Mutations in a minibinder against a bacterial FGGY family carbohydrate kinase

The target is a bacterial carbohydrate kinase of the FGGY family.

Target sequence: RDSRTAPAIDAVHSRVPAAELYAATGLQRLPFNTVYQLAEDQLAGRLEGIDRFLLIPDLITYWLTGRQFSERTNASTTALFNVHTGEWDDALIERVGLPRGIFPELVSAGSAVGGLLPAIGSRIGLPGLEVST

Starting binder: GRYRHLTVDLGEGIIVHAAIDEDTGDVRLQDVLLSNPSPGRSAEEMLRELREHVDEDPADRQIRRLRDAARLVLDVAAERQ

Predicted complex (target, then binder):
Amino acid sequence: RDSRTAPAIDAVHSRVPAAELYAATGLQRLPFNTVYQLAEDQLAGRLEGIDRFLLIPDLITYWLTGRQFSERTNASTTALFNVHTGEWDDALIERVGLPRGIFPELVSAGSAVGGLLPAIGSRIGLPGLEVST
Amino acid sequence: GRYRHLTVDLGEGIIVHAAIDEDTGDVRLQDVLLSNPSPGRSAEEMLRELREHVDEDPADRQIRRLRDAARLVLDVAAERQ
């Protein structure tokens, strides 16, 4: 299944030249980059009705706190994050054809993102514990 | 290691992207797509729903390993509630 993203790679670069992508994101083209995975999802219709995209570390934070964020160093691996501004690259996301709304708010590494959900805090004996990224 | 990339629709608004190391068979979960319009939906509710859909799927060993890995992550998070 290692070739599943090849049509998606072509679709991305028909809209955004590879040099322009790399200038914005600092990432070399690799078939597993998030931009190509999401482009494949768009081609397959899987993004219809999707509200949020989360990398696994950010999913774990969401499960612990009930809050959805993306930590910037995780986001920087996606090829949809602008390394010059430190934000999601909205123009790039639009040109690739991805829904902007699925990308969560960004936080910096080591930021406090909230306390544990009460049920989790009570179960582990640490109610009120603050979670950092 | 050569990686094979999979997209697995677990149903109920959860889609998982994963990579399988073809040399070792190890599965790495990369990210998820969620159709969850409320960020306040509890992790407990989401994890329970995912557990109900992860097992009983085809005998393909690589797909089963992906589902086992996703199930393990969810079970660990649920035990912390």

All structures and binding outcomes here are computational predictions, and none has been tested by experiment.

1. D31E and L33I in the binder's third strand, with M46L in its first helix, lower predicted affinity relative to the starting design, which remains the current lead. These conservative changes lengthen an acid and branch two hydrophobic side chains differently. Neither design docks reliably, so contacts cannot explain the loss.

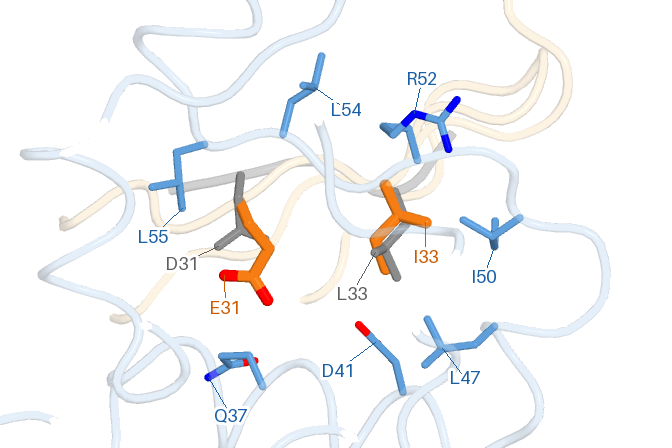
L33I and D31E near target L47, I50 and L55, with old side chains in gray, new ones in orange and target residues in blue. Throughout, dashed lines are the polar contacts of just the one model drawn; only those that persist from model to model count as bonds in the text.

2. The variant carrying V32H, R41I and L74M is predicted to bind more weakly. It puts a polar ring in the third strand, removes a charge from the first helix and adds a flexible side chain to the second. Its placement is uncertain, and no single mutation can be blamed.

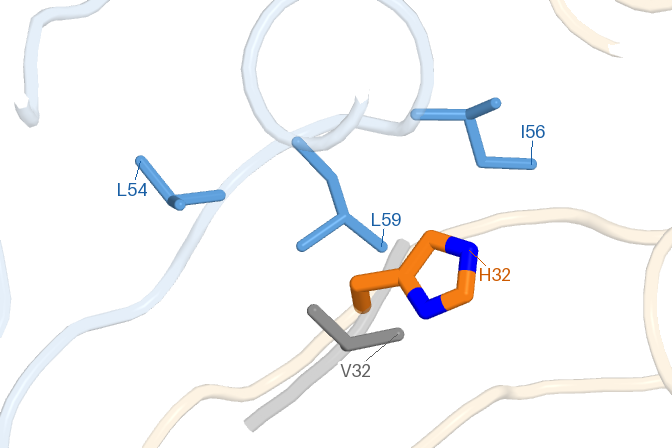
V32H with target L54, I56 and L59.

3. L66A, in the second helix, leaves predicted affinity about the same. The small alanine makes no consistent target contact, and the leucine it replaces has no established one to lose.

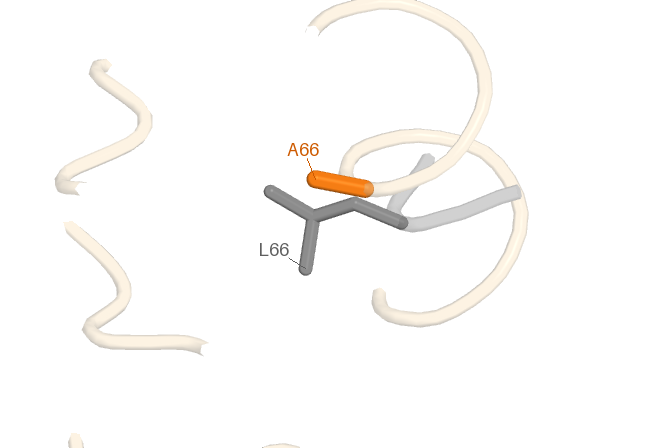
L66A, with no target residue close enough to draw.

4. Predicted affinity decreases with N36Q, V73A and E79R. The variant lengthens a loop amide, while the second helix loses hydrophobic bulk and has a charge reversed. No dependable binding mode emerges to distinguish their effects.

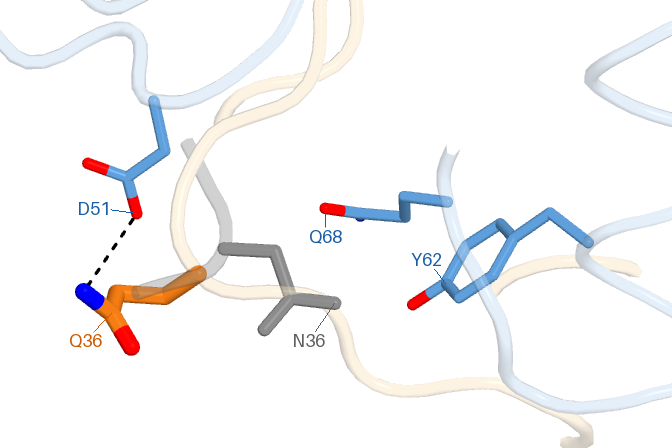
N36Q with target D51, Y62 and Q68.

5. Combining L33F and L34M in the third strand with E79A in the second helix gives lower predicted affinity. The strand stays hydrophobic but changes shape, and the helix loses an acid. With docking unresolved, the cause is unclear.

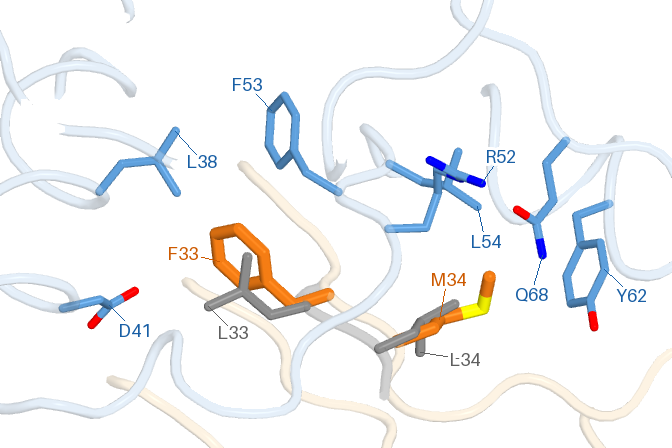
L33F and L34M near target F53, L54 and Y62.

6. H5W has little effect on predicted affinity. Tryptophan offers the first strand a larger aromatic surface, but the binder still finds no well-defined position on the target.

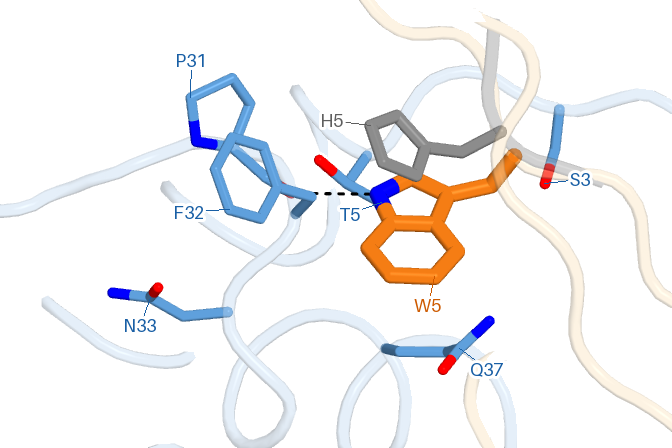
H5W near target P31, F32 and Q37.

7. With R80A, predicted affinity is essentially unchanged. Removing this positive charge from the binder's C-terminal tail leaves the docking as uncertain as before.

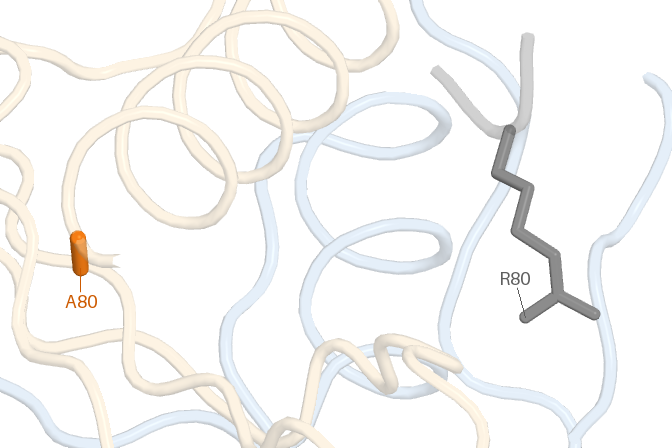
R80A, with the old binder laid onto the new pose and no target residue within drawing range.

8. L47N, in the binder's first helix, decreases predicted affinity. Replacing leucine with a polar amide may disturb hydrophobic packing within the binder, although no reliable contacts are available to explain the result.

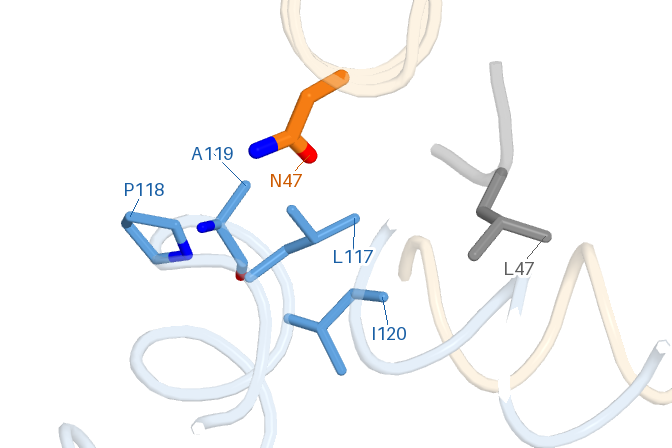
Binder mutation L47N near target P118, A119 and I120, with the old binder laid onto the new pose.

9. E79N is predicted to bind about as tightly as the current lead, still the starting design. A shorter, neutral amide replaces the acid late in the second helix, and the complex remains poorly defined.

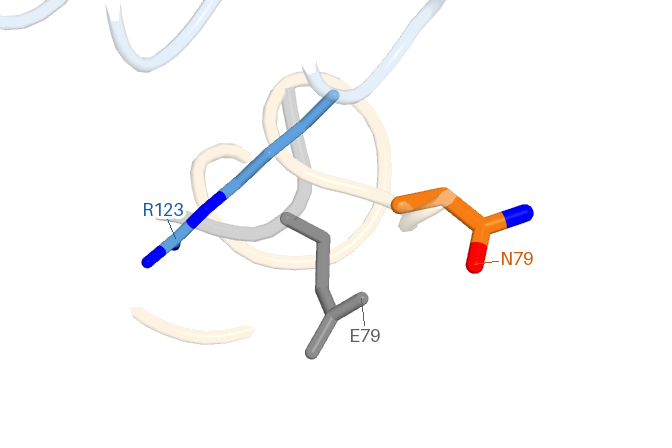
E79N and target R123, with the old binder laid onto the new pose.

10. Predicted affinity increases with A19R, P37F and Q62E, and this variant becomes the current lead. A defined interface now appears: R19, in the second strand, grazes target F32, and loop residue F37 forms a backbone hydrogen bond to target Y62. E62, in the second helix, has no persistent contact. Replacing proline frees the loop backbone and may help it settle, but the three effects cannot be separated.

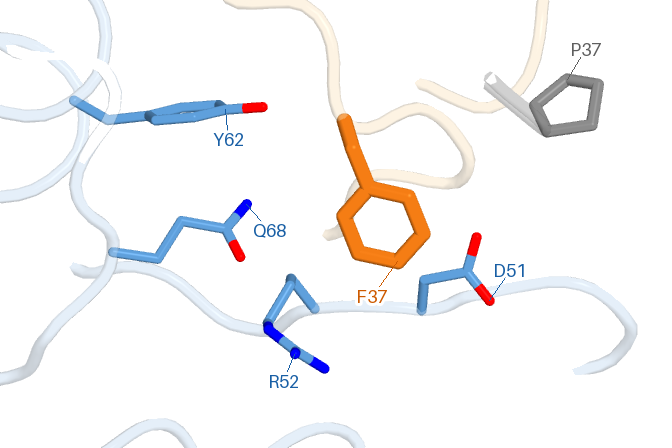
P37F near target D51, R52 and Y62, with the old binder laid onto the new pose.

11. F37D leaves predicted affinity roughly level with the current lead. The hydrogen bond to target Y62 disappears, and the aspartate finds no steady partner. Neither that bond nor the aromatic ring seems essential in this background.

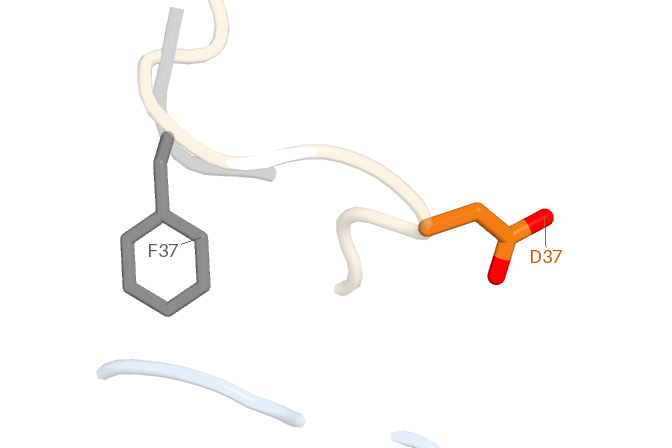
F37D, with the old binder laid onto the new pose and no target residue near enough to show.

12. L66F makes no appreciable difference to predicted affinity and is not kept. Leucine rests against target W63, while phenylalanine reaches both W63 and I56. Binder A69 also gains contact with target I60, and binder D75 with target R123. This hydrophobic patch apparently accommodates a larger side chain without rewarding it.

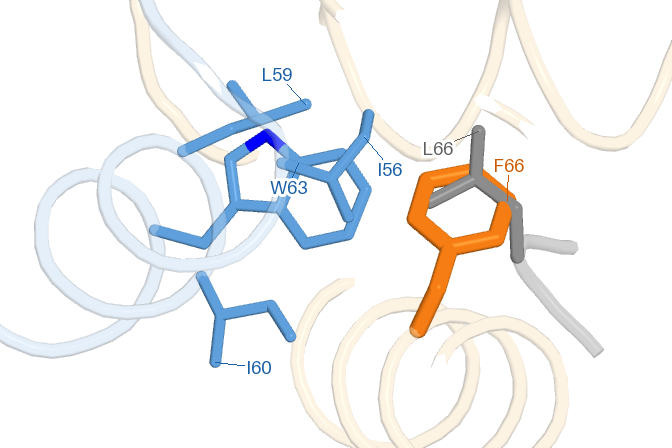
L66F with target I56, L59, I60 and W63, the old binder laid onto the new pose.

13. N36I sharply lowers predicted affinity. In the current lead this loop asparagine only brushes target D51, yet with isoleucine the whole binder loses its reliable placement. So light a contact hardly explains the drop. Asparagine can adopt backbone angles that a β-branched residue disfavors, so the loop's shape may be what suffers.

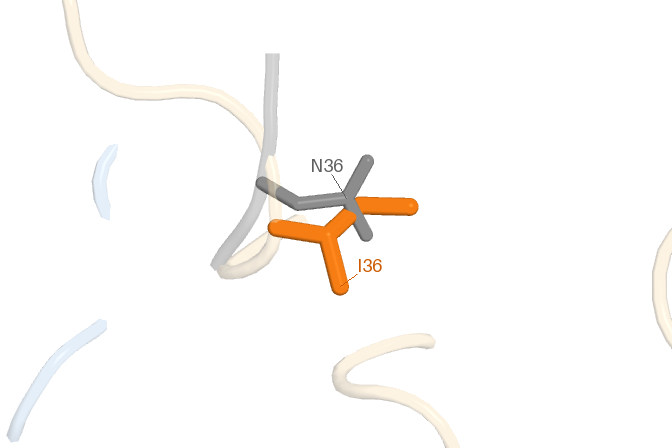
N36I, with no target residue close enough to draw.

14. The A69P variant is predicted to bind more weakly. Alanine in the second helix lies against target W63, and with proline the docking becomes uncertain. Proline lacks the amide hydrogen needed for helical hydrogen bonding and probably distorts this part of the binding surface.

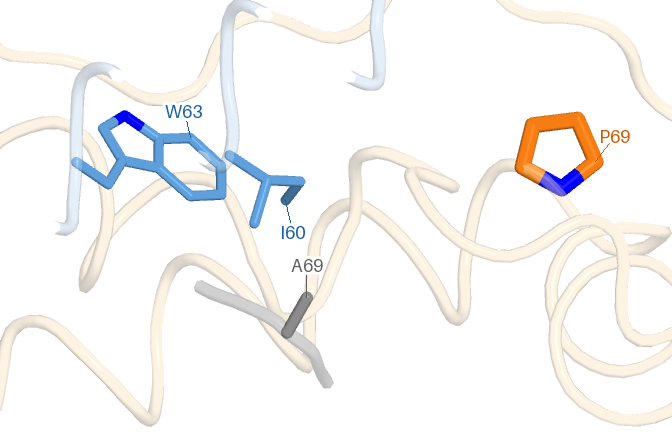
A69P with target I60 and W63, the variant laid onto the earlier design's pose.

15. With N36I, S38L and R65A together, predicted affinity is much lower. Binder N36 and S38 lightly touch target D51 and Y62, respectively, while R65 in the second helix has no stable contact. The variant has no dependable binding mode. N36I alone causes a large loss and could account for this one, which the other mutations fail to rescue.

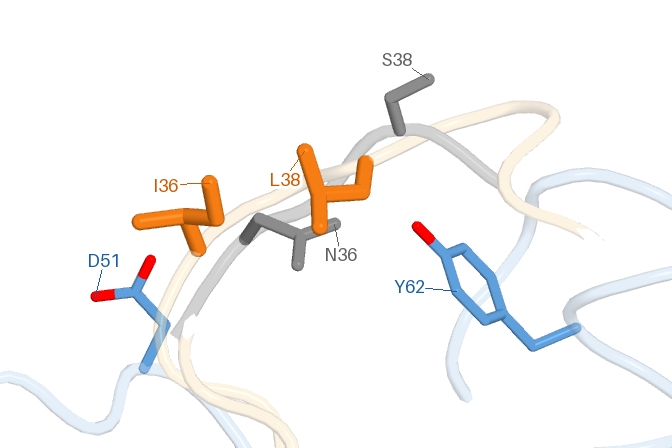
N36I and S38L with target D51 and Y62.

16. Predicted affinity holds steady with R64Q. Neither arginine nor glutamine at this second-helix position engages the target consistently, which fits the small consequence of removing the charge.

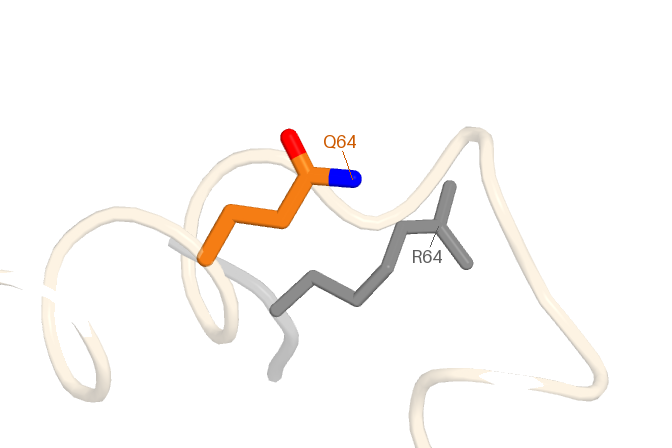
R64Q, with no target residue within drawing range.

17. H5R, L34T and F37W together decrease predicted affinity. In the current lead, binder H5 sits against target F32 and Q37 and hydrogen bonds to the latter. Binder L34 pairs its backbone with target D51 and R52 and leans on Y62, to which binder F37 makes a backbone hydrogen bond. The variant no longer docks reliably. Losing the compact histidine ring or the leucine's hydrophobic reach could matter, as could tryptophan's bulk, but none is tested alone here.

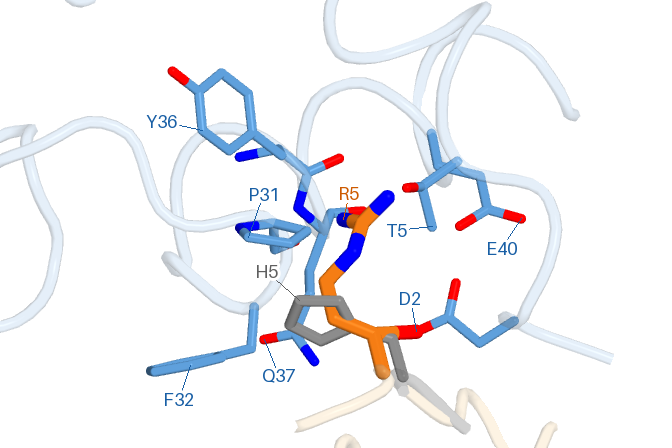
H5R near target P31, F32 and Q37.

18. E49F greatly increases predicted affinity and becomes the current lead. Neither glutamate nor phenylalanine at this first-helix position makes a lasting target contact. Elsewhere, binder L34 gains packing against target L54, F37 against Y62, and E62 against I56, while binder Y3 loses contact with target F32. The benefit appears indirect: the hydrophobic ring may stabilize the binder in a shape that fits the target better.

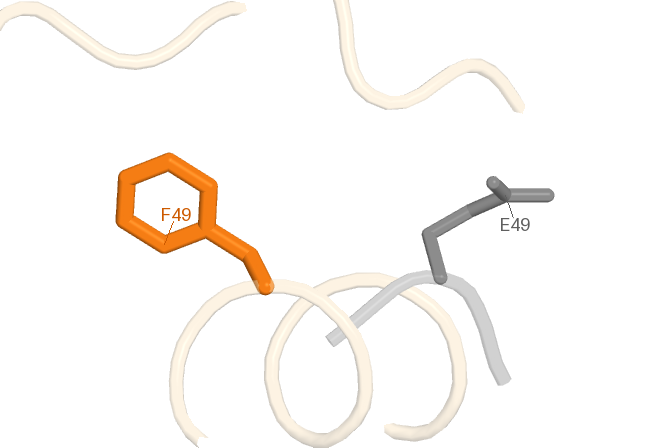
E49F, with the old binder laid onto the new pose and no target residue near enough to show.

The best design overall carries A19R, P37F, E49F and Q62E. It has a confidently modelled interface and is predicted to bind far more tightly than the starting design.

Final binder: GRYRHLTVDLGEGIIVHARIDEDTGDVRLQDVLLSNFSPGRSAEEMLRFLREHVDEDPADREIRRLRDAARLVLDVAAERQ

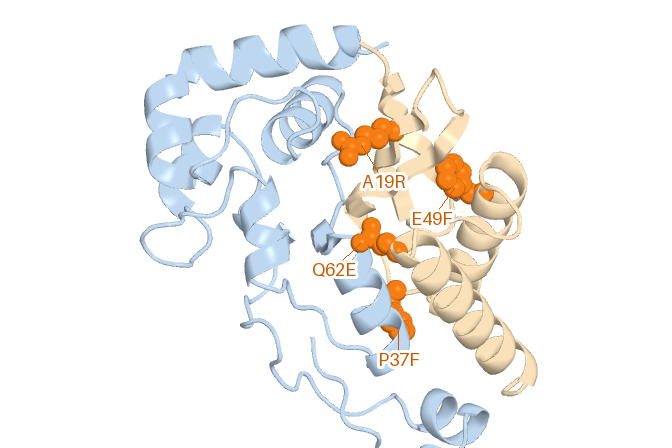
The final complex, with the target pale blue, the binder pale orange and side chains that differ from the start as orange spheres.

The predictions favor a binder that pairs a strand with the target's D51–I56 segment, here through the backbones of Q30, V32 and L34. Hydrophobic side chains suit this strand: binder V32 meets target L54 and L59, L33 meets L47, I50 and F53, and L34 meets L54 and Y62. Beside it, nonpolar helical residues A43, M46, L66, A70 and V73 surround target W63, while binder L72 and V76 cover target I120.

Polar partners complete the modelled interface. Binder H5 and H17 hydrogen bond to target Q37 and D41, respectively, and the acids D75 and E79 form salt bridges with target R123. Most of these roles rest on the final model, without support from individual mutations.

The clearest single-mutation preferences are for phenylalanine over glutamate at binder position 49 and asparagine over isoleucine at 36, both probably acting through the binder's shape. The predictions also argue against proline at binder position 69 and, on weaker structural evidence, asparagine at 47. Extra bulk at 66 brings no predicted gain, even though it adds contacts.